# Reading the interface between a minibinder and a VapC toxin

Our starting design is an 89-residue helical minibinder that lays its first helix along the target, with its fourth helix touching alongside. The target is a VapC family toxin from a type II toxin-antitoxin system of Algiphilus.

Target sequence: MKALVVDASIIIKWFIVDDEGDREQAVRLRDAIAQERLTALAPGLALYEVGNTLGRRIPEDAPLAMSALQRMPLRLCSPEPEEIERGLTLVREHGVTFYDAVYHAMALHREGQLITADRRYIDRVAATGSATLLADWSPT

Starting design: NLKAKNELITVSVKIELKEKFKDDDVRKKIDKLAKKMKKAFEKADEETSKEEIFEAAIEILKKVFPNISDDDIDEMIEIVKKEFESLFG

The predicted pose of the binder on its target:
Amino acid sequence: MKALVVDASIIIKWFIVDDEGDREQAVRLRDAIAQERLTALAPGLALYEVGNTLGRRIPEDAPLAMSALQRMPLRLCSPEPEEIERGLTLVREHGVTFYDAVYHAMALHREGQLITADRRYIDRVAATGSATLLADWSPT
Amino acid sequence: NLKAKNELITVSVKIELKEKFKDDDVRKKIDKLAKKMKKAFEKADEETSKEEIFEAAIEILKKVFPNISDDDIDEMIEIVKKEFESLFG
Repeated sequence: MKALVVDASIIIKWFIVDDEGDREQAVRLRDAIAQERLTALAPGLALYEVGNTLGRRIPEDAPLAMSALQRMPLRLCSPEPEEIERGLTLVREHGVTFYDAVYHAMALHREGQLITADRRYIDRVAATGSATLLADWSPT
Repeated sequence: NLKAKNELITVSVKIELKEKFKDDDVRKKIDKLAKKMKKAFEKADEETSKEEIFEAAIEILKKVFPNISDDDIDEMIEIVKKEFESLFG
């Protein structure tokens, strides 16, 4: 089964409700990961990005949310040297931040798929492949 | 794994209830509900059925909100039920 790389924009939707219309997809992905119906991973950076957002936006709920996240069967990985190099290529070629690019680089190097809610990132890198907008994702 | 699902249920119920109920006193009771659910679910093991976990959550909900309107308690119960059905199938 192809591994999915989830970024902070996906994980944040598990804990902060917004009006973007893709929450059903976010919940389906959350549940599939929790039920271990797919292989999911992220760079360790994800904890810091999610913690920063939850701590600022839902400070009273953030500790419980982070505890739940850390128990999820989501593999937190250190980026490999080749993934760092790929991420820097994405920065150079598409003008994205390295913080965003490292998720995509991990997906590229591991022959997986990045799932992200970030439409701006997708628009900048769409030709590269291995990235799917959350709203277009389905478990099948 | 059961511990991950139990913690996820606890936080998702807390978030969904706080999204629906904005009154500060109700939101403080939602915090109390989440703490009691977490404590109760720490005792669950792999042989504890999803129905037992759900029933425990409903019992705790009714104890935390003993004087809430019938319409509000029914809505809270439906939110808890929906999160359980989503996560446990």

Every structure here is modelled, and every verdict on binding is a prediction drawn from such models, not a measurement.

On helix 1, the binder's V11 rests on a hydrophobic patch formed by target F15, L64 and A65. Salt bridges surround it: binder E7 pairs with target R71, binder K14 and K18 with target D61, and binder E16 with target R23. From helix 4, binder E83 pairs with target R30. Each step mutates the parent, the best design so far.

## 1. L8->Q and E16->D

Is a variant with L8->Q and E16->D better, worse or tied? Far worse, by prediction. In the parent, binder L8 lies against target R30, and binder E16 pairs with target R23. The variant has no reliable placement, so we can only infer that a polar glutamine packs poorly, that a shorter acid reaches less well, or both. The parent stays.

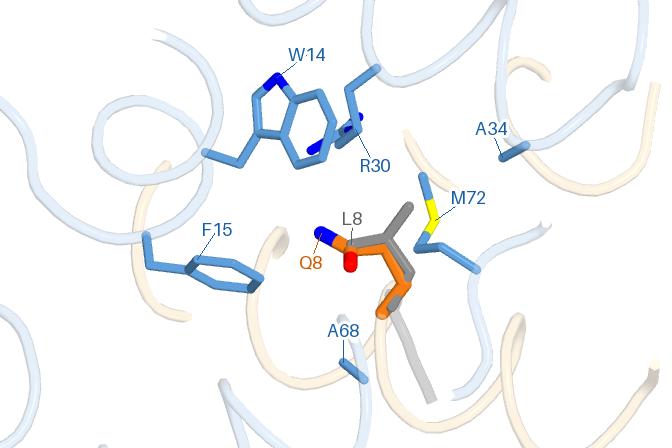
L8->Q, with the old side chain gray, the new one orange, and target residues including F15, R30 and M72 blue. These views use one predicted model apiece and draw its polar contacts as dashes; the text follows the consensus of the predictions, so the two can differ.

## 2. E16->F and E83->K

Can E16->F with E83->K out-bind the parent? No, it is predicted to fall far short. Both binder glutamates pair with target arginines, R23 and R30. Phenylalanine removes one charge and lysine reverses the other, a plausible cause, though the model cannot place this variant with confidence. We keep neither.

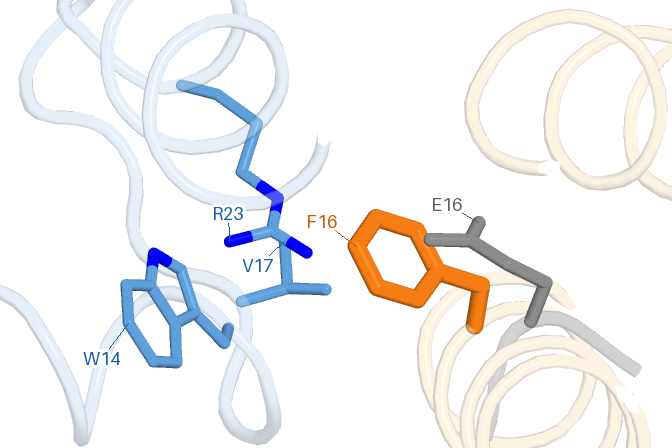
E16->F beside target W14, V17 and R23.

## 3. A4->E and S86->Y

Do A4->E and S86->Y damage binding? They do; predicted binding suffers badly. Binder A4 touches target R71, while binder S86 hydrogen-bonds to target D31. Larger side chains may crowd these spots, but without a trustworthy pose we cannot blame either mutation. Both are dropped.

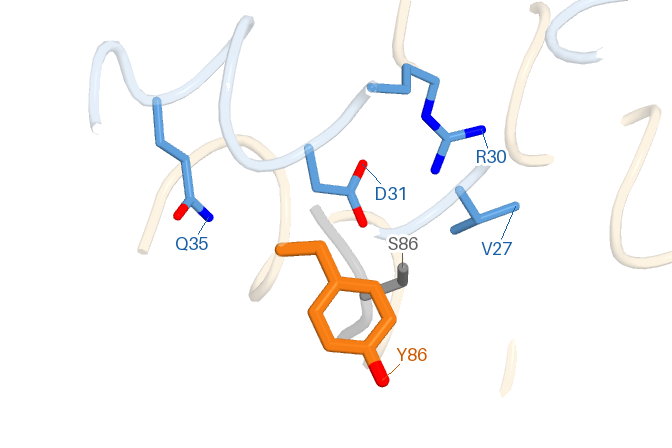
S86->Y beside target V27, R30, D31 and Q35.

## 4. S86->D

What is the net effect of S86->D alone? A net loss in predicted binding. The hydroxyl that bonds to target D31 gives way to a carboxylate, which would probably repel that acid. The new pose is too uncertain to confirm this. Serine stays.

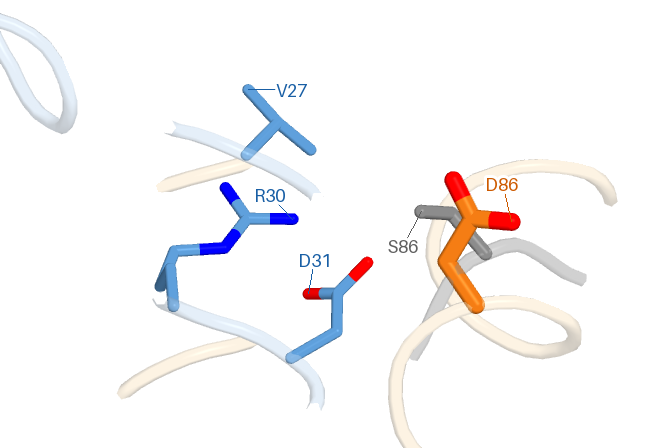
S86->D beside target V27, R30 and D31.

## 5. E19->H

Would you call E19->H a gain or a loss? Seemingly a gain, as modelled. Old and new side chains alike reach from helix 1 to V17 in a target loop, so the contacts do not explain it. That loop also holds target D18 and D19, and shedding a negative charge nearby may help. H19 joins the parent.

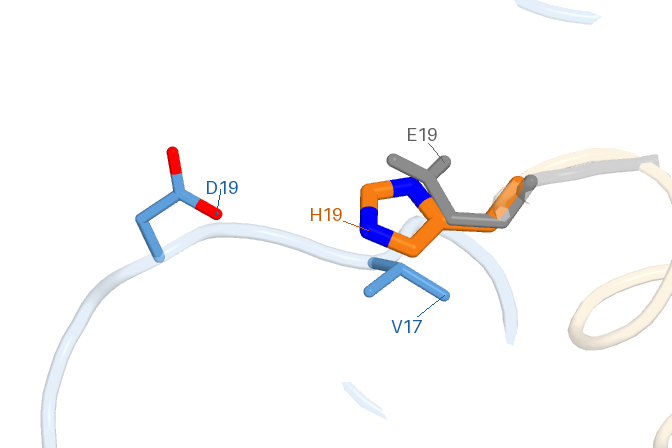
E19->H beside target V17 and D19.

## 6. L8->F and D31->G

How do binder mutations L8->F and D31->G alter recognition? Predicted recognition worsens sharply. Binder L8 touches target R30 and M72, and phenylalanine extends this to W14, F15 and A68. Glycine removes a binder acid near target E60 and D61. Both changes look helpful, so the contacts leave the loss unexplained. Perhaps the ring is too bulky, or flexible glycine weakens helix 2. Neither is kept.

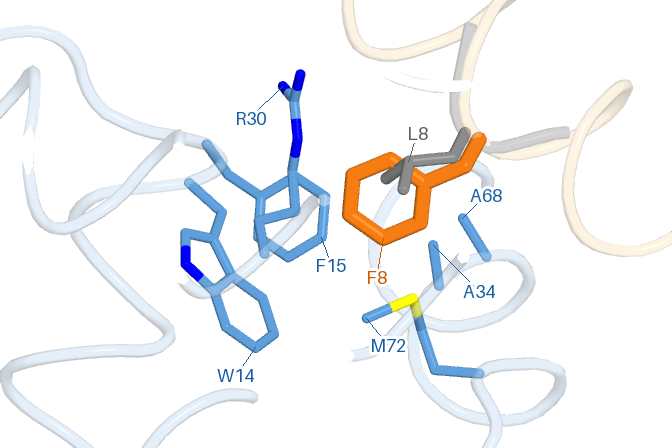
L8->F among target W14, F15, R30, A68 and M72.

## 7. K14->E

Where does K14->E belong: better, worse or tied? It is computed to be far worse. Binder K14 lies against target D61 and forms a salt bridge with it. No dependable pose emerges for the glutamate, but attraction has likely become repulsion. The lysine stays.

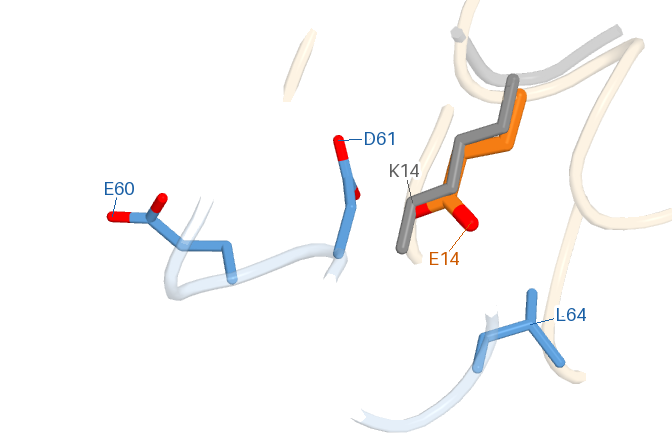
K14->E beside target E60, D61 and L64.

## 8. E16->S and K18->E

Can a variant with E16->S and K18->E beat the parent? No, its predicted binding falls far short. Binder S16 loses the bridge to target R23 and finds no lasting replacement. Binder E18 puts a negative charge beside target D61, formerly the lysine's partner. Either change could be costly, and both are discarded.

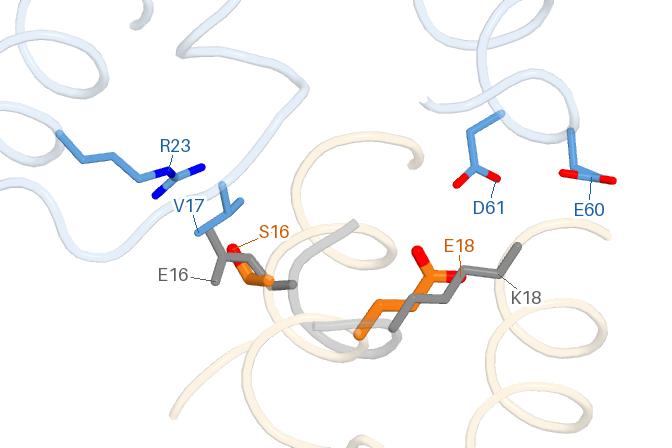
K18->E and E16->S with target V17, R23, E60 and D61.

## 9. E7->L and S12->T

Do E7->L and S12->T harm binding? They don't; predicted binding improves. Binder L7 gives up glutamate's hydrogen bonds to target S67 and the A68 backbone, and its salt bridge to R71, yet still nestles against A68 and R71. Binder T12 hydrogen-bonds to target R30, which serine only grazed, and binder L8 now reaches target F15.

Exposed polar contacts compete with water, so trading them for hydrophobic packing can pay, though we cannot divide the credit here. Both mutations enter the parent.

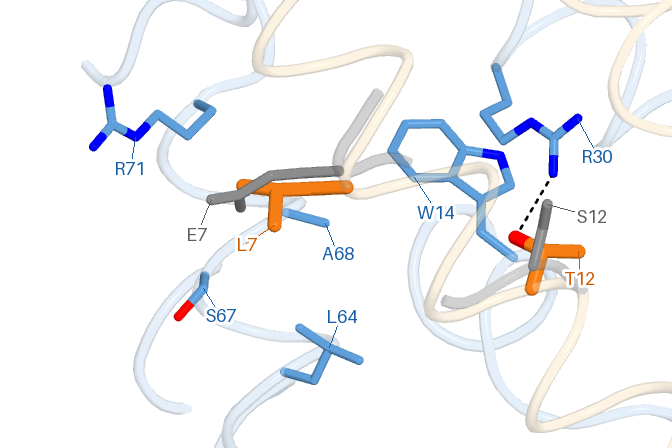
E7->L and S12->T with target R30, S67, A68 and R71.

## 10. T12->S and A57->G

What is the net effect of T12->S with A57->G? Essentially none, by prediction. Binder S12 keeps the hydrogen bond to target R30, suggesting that either hydroxyl side chain can serve. Binder position 57, in helix 3, has no stable contact with the target before or after. The parent is unchanged.

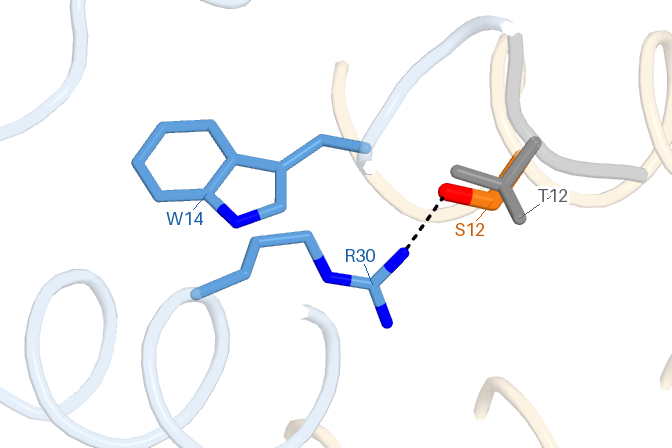
T12->S beside target W14 and R30.

## 11. V11->A and S86->A

Are V11->A and S86->A a gain or a loss? Seemingly a large loss in modelled binding. Binder A11 retains target L64 but loses F15 and A65. Binder A86 keeps a backbone hydrogen bond to target Q35 but has no hydroxyl for target D31. Binder T12 and L87 also lose their holds on target R30. Loosening both helices together may explain the size of the loss. We keep neither mutation.

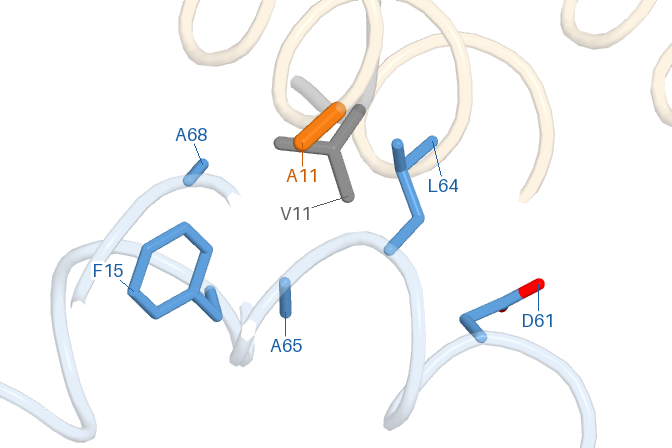
V11->A facing target F15, L64 and A65.

## 12. A4->E and E83->D

How do A4->E and E83->D change recognition? It is predicted to worsen. You might expect binder E4 to pair with target R71, which alanine touches, but it ends up near another acid, target E36. Binder D83 loses the bridge to target R30, presumably because aspartate is one carbon shorter. Both mutations are left behind.

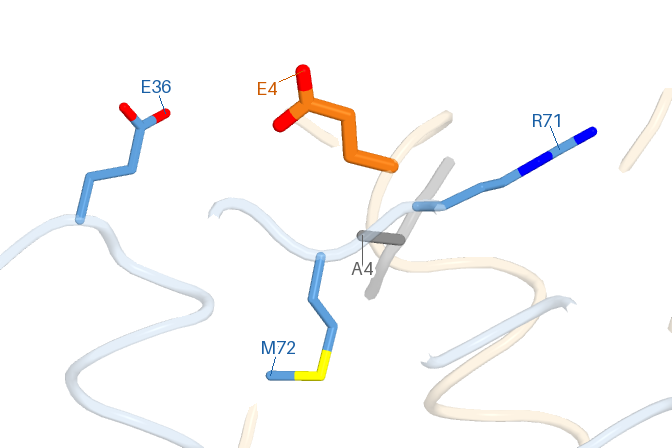
A4->E near target E36, R71 and M72.

## 13. N1->Y and I15->M

Is N1->Y with I15->M better, worse or a tie? Worse, the model predicts. At the binder's tip, tyrosine settles against target E36, M72 and P73, where asparagine hardly engaged. Binder M15 keeps target D61 but trades F15 for I58, and binder K18 loses a bridge to target E60. Gains at a loose end may not repay losses in the centre. The parent stands.

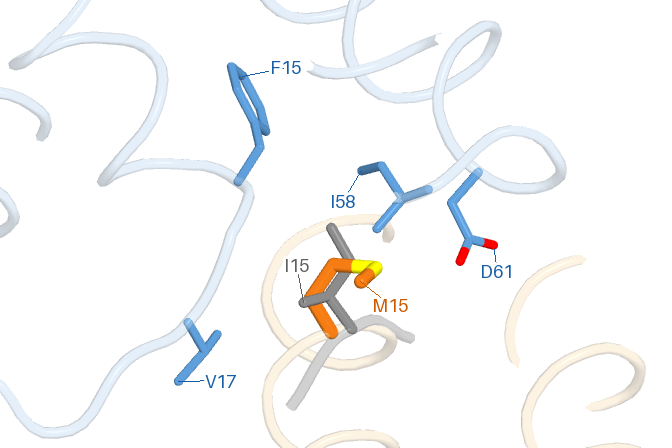
I15->M among target F15, V17, I58 and D61.

## 14. I15->L and D31->N

Can a binder with I15->L and D31->N out-bind the parent? Yes, it is predicted to. Binder L15 reaches target I58 while retaining F15 and D61. On helix 2, binder N31 replaces an acid close to target E60 and D61 with a neutral amide that hydrogen-bonds to E60. Better fit and less repulsion could each contribute. Both mutations go forward.

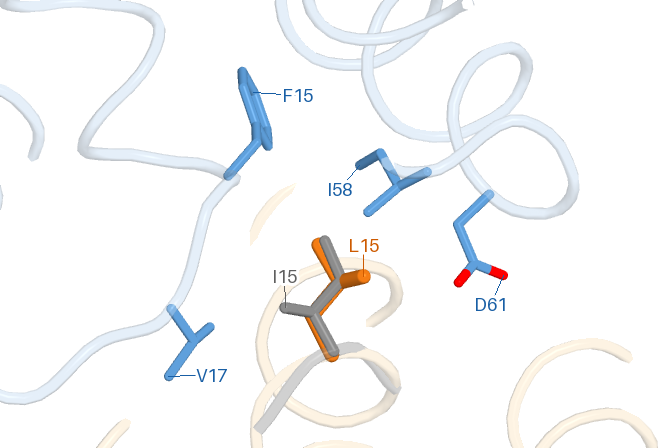
I15->L among target F15, V17, I58 and D61.

## 15. E16->R

Does E16->R damage binding? It does; computed binding suffers. Binder E16 rests on target V17 and pairs with target R23. Arginine loses these contacts and brings a positive charge close to R23. This lone mutation supports what the earlier pairs only suggested, that the site prefers glutamate. E16 stays.

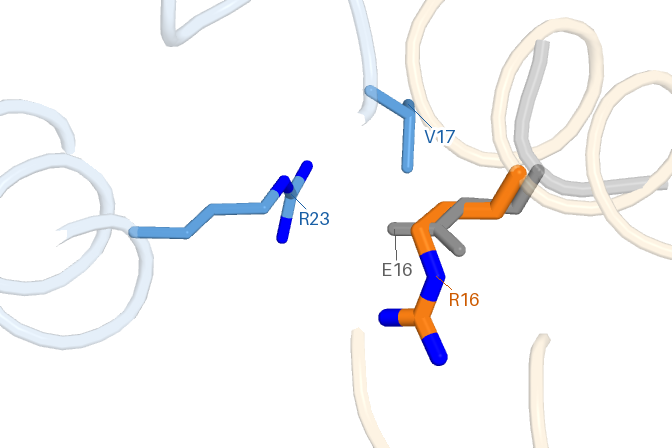
E16->R beside target V17 and R23.

## 16. T10->I and I53->L

What net effect do T10->I and I53->L have? A net gain in predicted binding. Binder residue 10 only brushes target L64 in either form, and residue 53, in helix 3, makes no persistent target contact. The contacts offer little explanation, although binder K3 no longer sits near the like charge of target R71. Both new residues suit helices better than the old ones, which might steady the fold. The parent takes both.

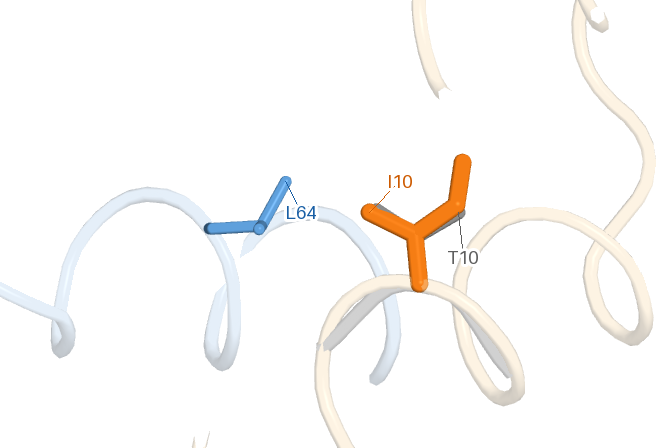
T10->I beside target L64.

## 17. K5->N and V11->A

Would you judge K5->N with V11->A a gain or a loss? Seemingly neither; the prediction is about a wash. Binder N5 exchanges packing against target A34 and Q35 for a hydrogen bond to the A34 backbone. Binder A11 again loses target F15 and A65, while binder H19 gains a bond to the backbone of target V17. The new bonds may offset the lost packing. We stay with the parent.

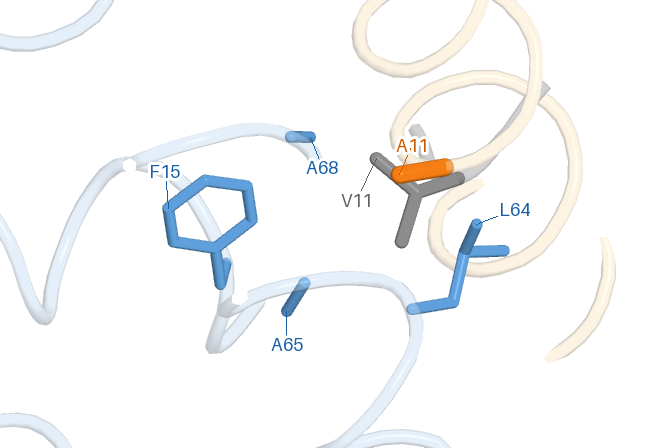
V11->A facing target F15, L64, A65 and A68.

## 18. V11->A and E42->A

How do V11->A and E42->A affect recognition? Modelled recognition worsens. Binder A11 holds only target L64, and binder T12 loses its bond to target R30. Binder position 42, in helix 2, has no lasting target contact either way. Thinner packing is the likelier cause, though an effect of E42->A on the fold is possible. Neither is retained.

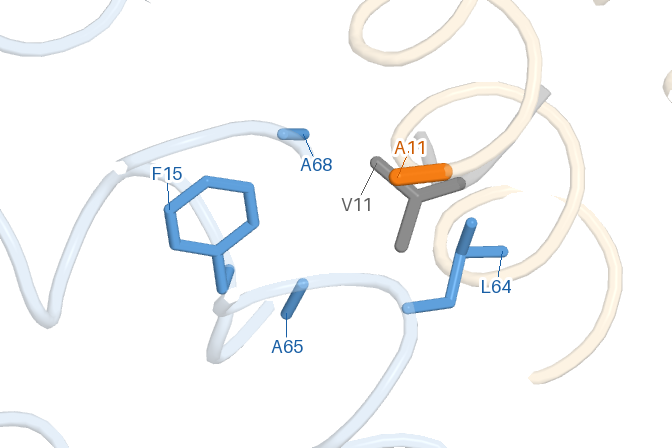
V11->A with target F15, L64, A65 and A68.

## 19. V11->A and E83->N

Does V11->A with E83->N come out better, worse or tied? Worse, by prediction. Binder A11 again misses target F15 and A65, and neutral N83 merely skims target R30, where glutamate formed a salt bridge. Binder H19 picks up target D18, apparently too little to compensate. The parent remains.

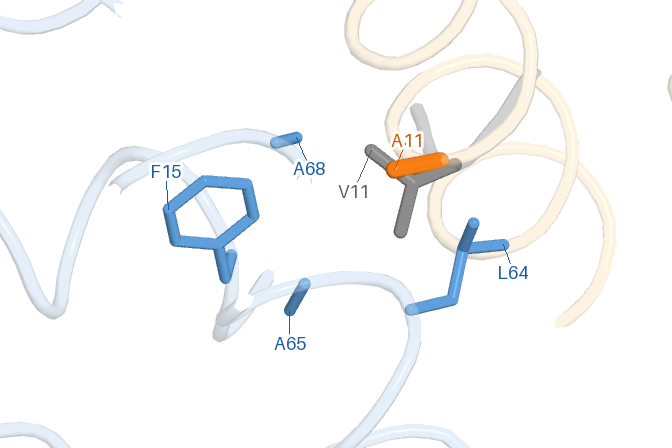
V11->A near target F15, L64, A65 and A68.

## What this target wants

The best design is the one from step 16, carrying E7->L, T10->I, S12->T, I15->L, E19->H, D31->N and I53->L. It is predicted to bind far better than the start, and its interface is modelled with confidence.

Final design: NLKAKNLLIIVTVKLELKHKFKDDDVRKKINKLAKKMKKAFEKADEETSKEELFEAAIEILKKVFPNISDDDIDEMIEIVKKEFESLFG

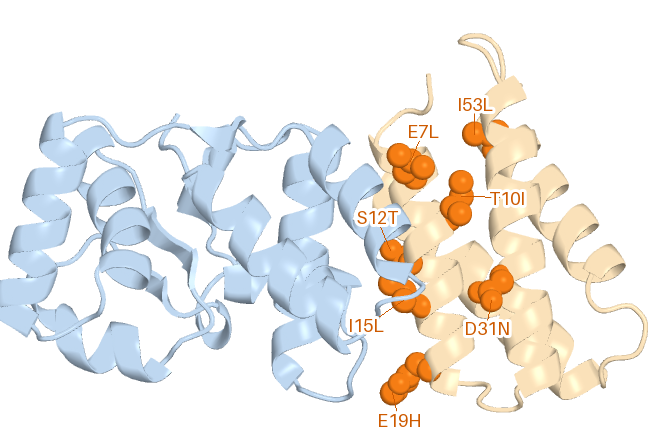
The final complex, with the target pale blue, the binder pale orange, and side chains that differ from the start as orange spheres.

The predictions favor a stripe of medium-sized hydrophobic side chains on helix 1. Binder L7 covers target A68 and R71, while binder L8, V11 and L15 gather around target F15. Alanine at 11 at best ties, and the variants with phenylalanine at 8 or methionine at 15 lose ground, though each of these comes with a second mutation.

Around that stripe, they favor complementary charges with enough reach: binder lysines at 14 and 18 for the target's E60 and D61 patch, glutamate at 16 for target R23, and glutamate at 83 for target R30. Small hydroxyl side chains suit binder position 12, facing target R30, and 86, facing target D31. Histidine is preferred to glutamate at binder position 19, and asparagine appears to suit binder position 31.

The predictions argue against placing like charges together, shortening or neutralising the glutamates at 16 and 83, and assuming that extra contacts mean a better design. Of all these preferences, those at binder positions 14, 16, 19 and 86 are best supported, because each is tested by a mutation made alone.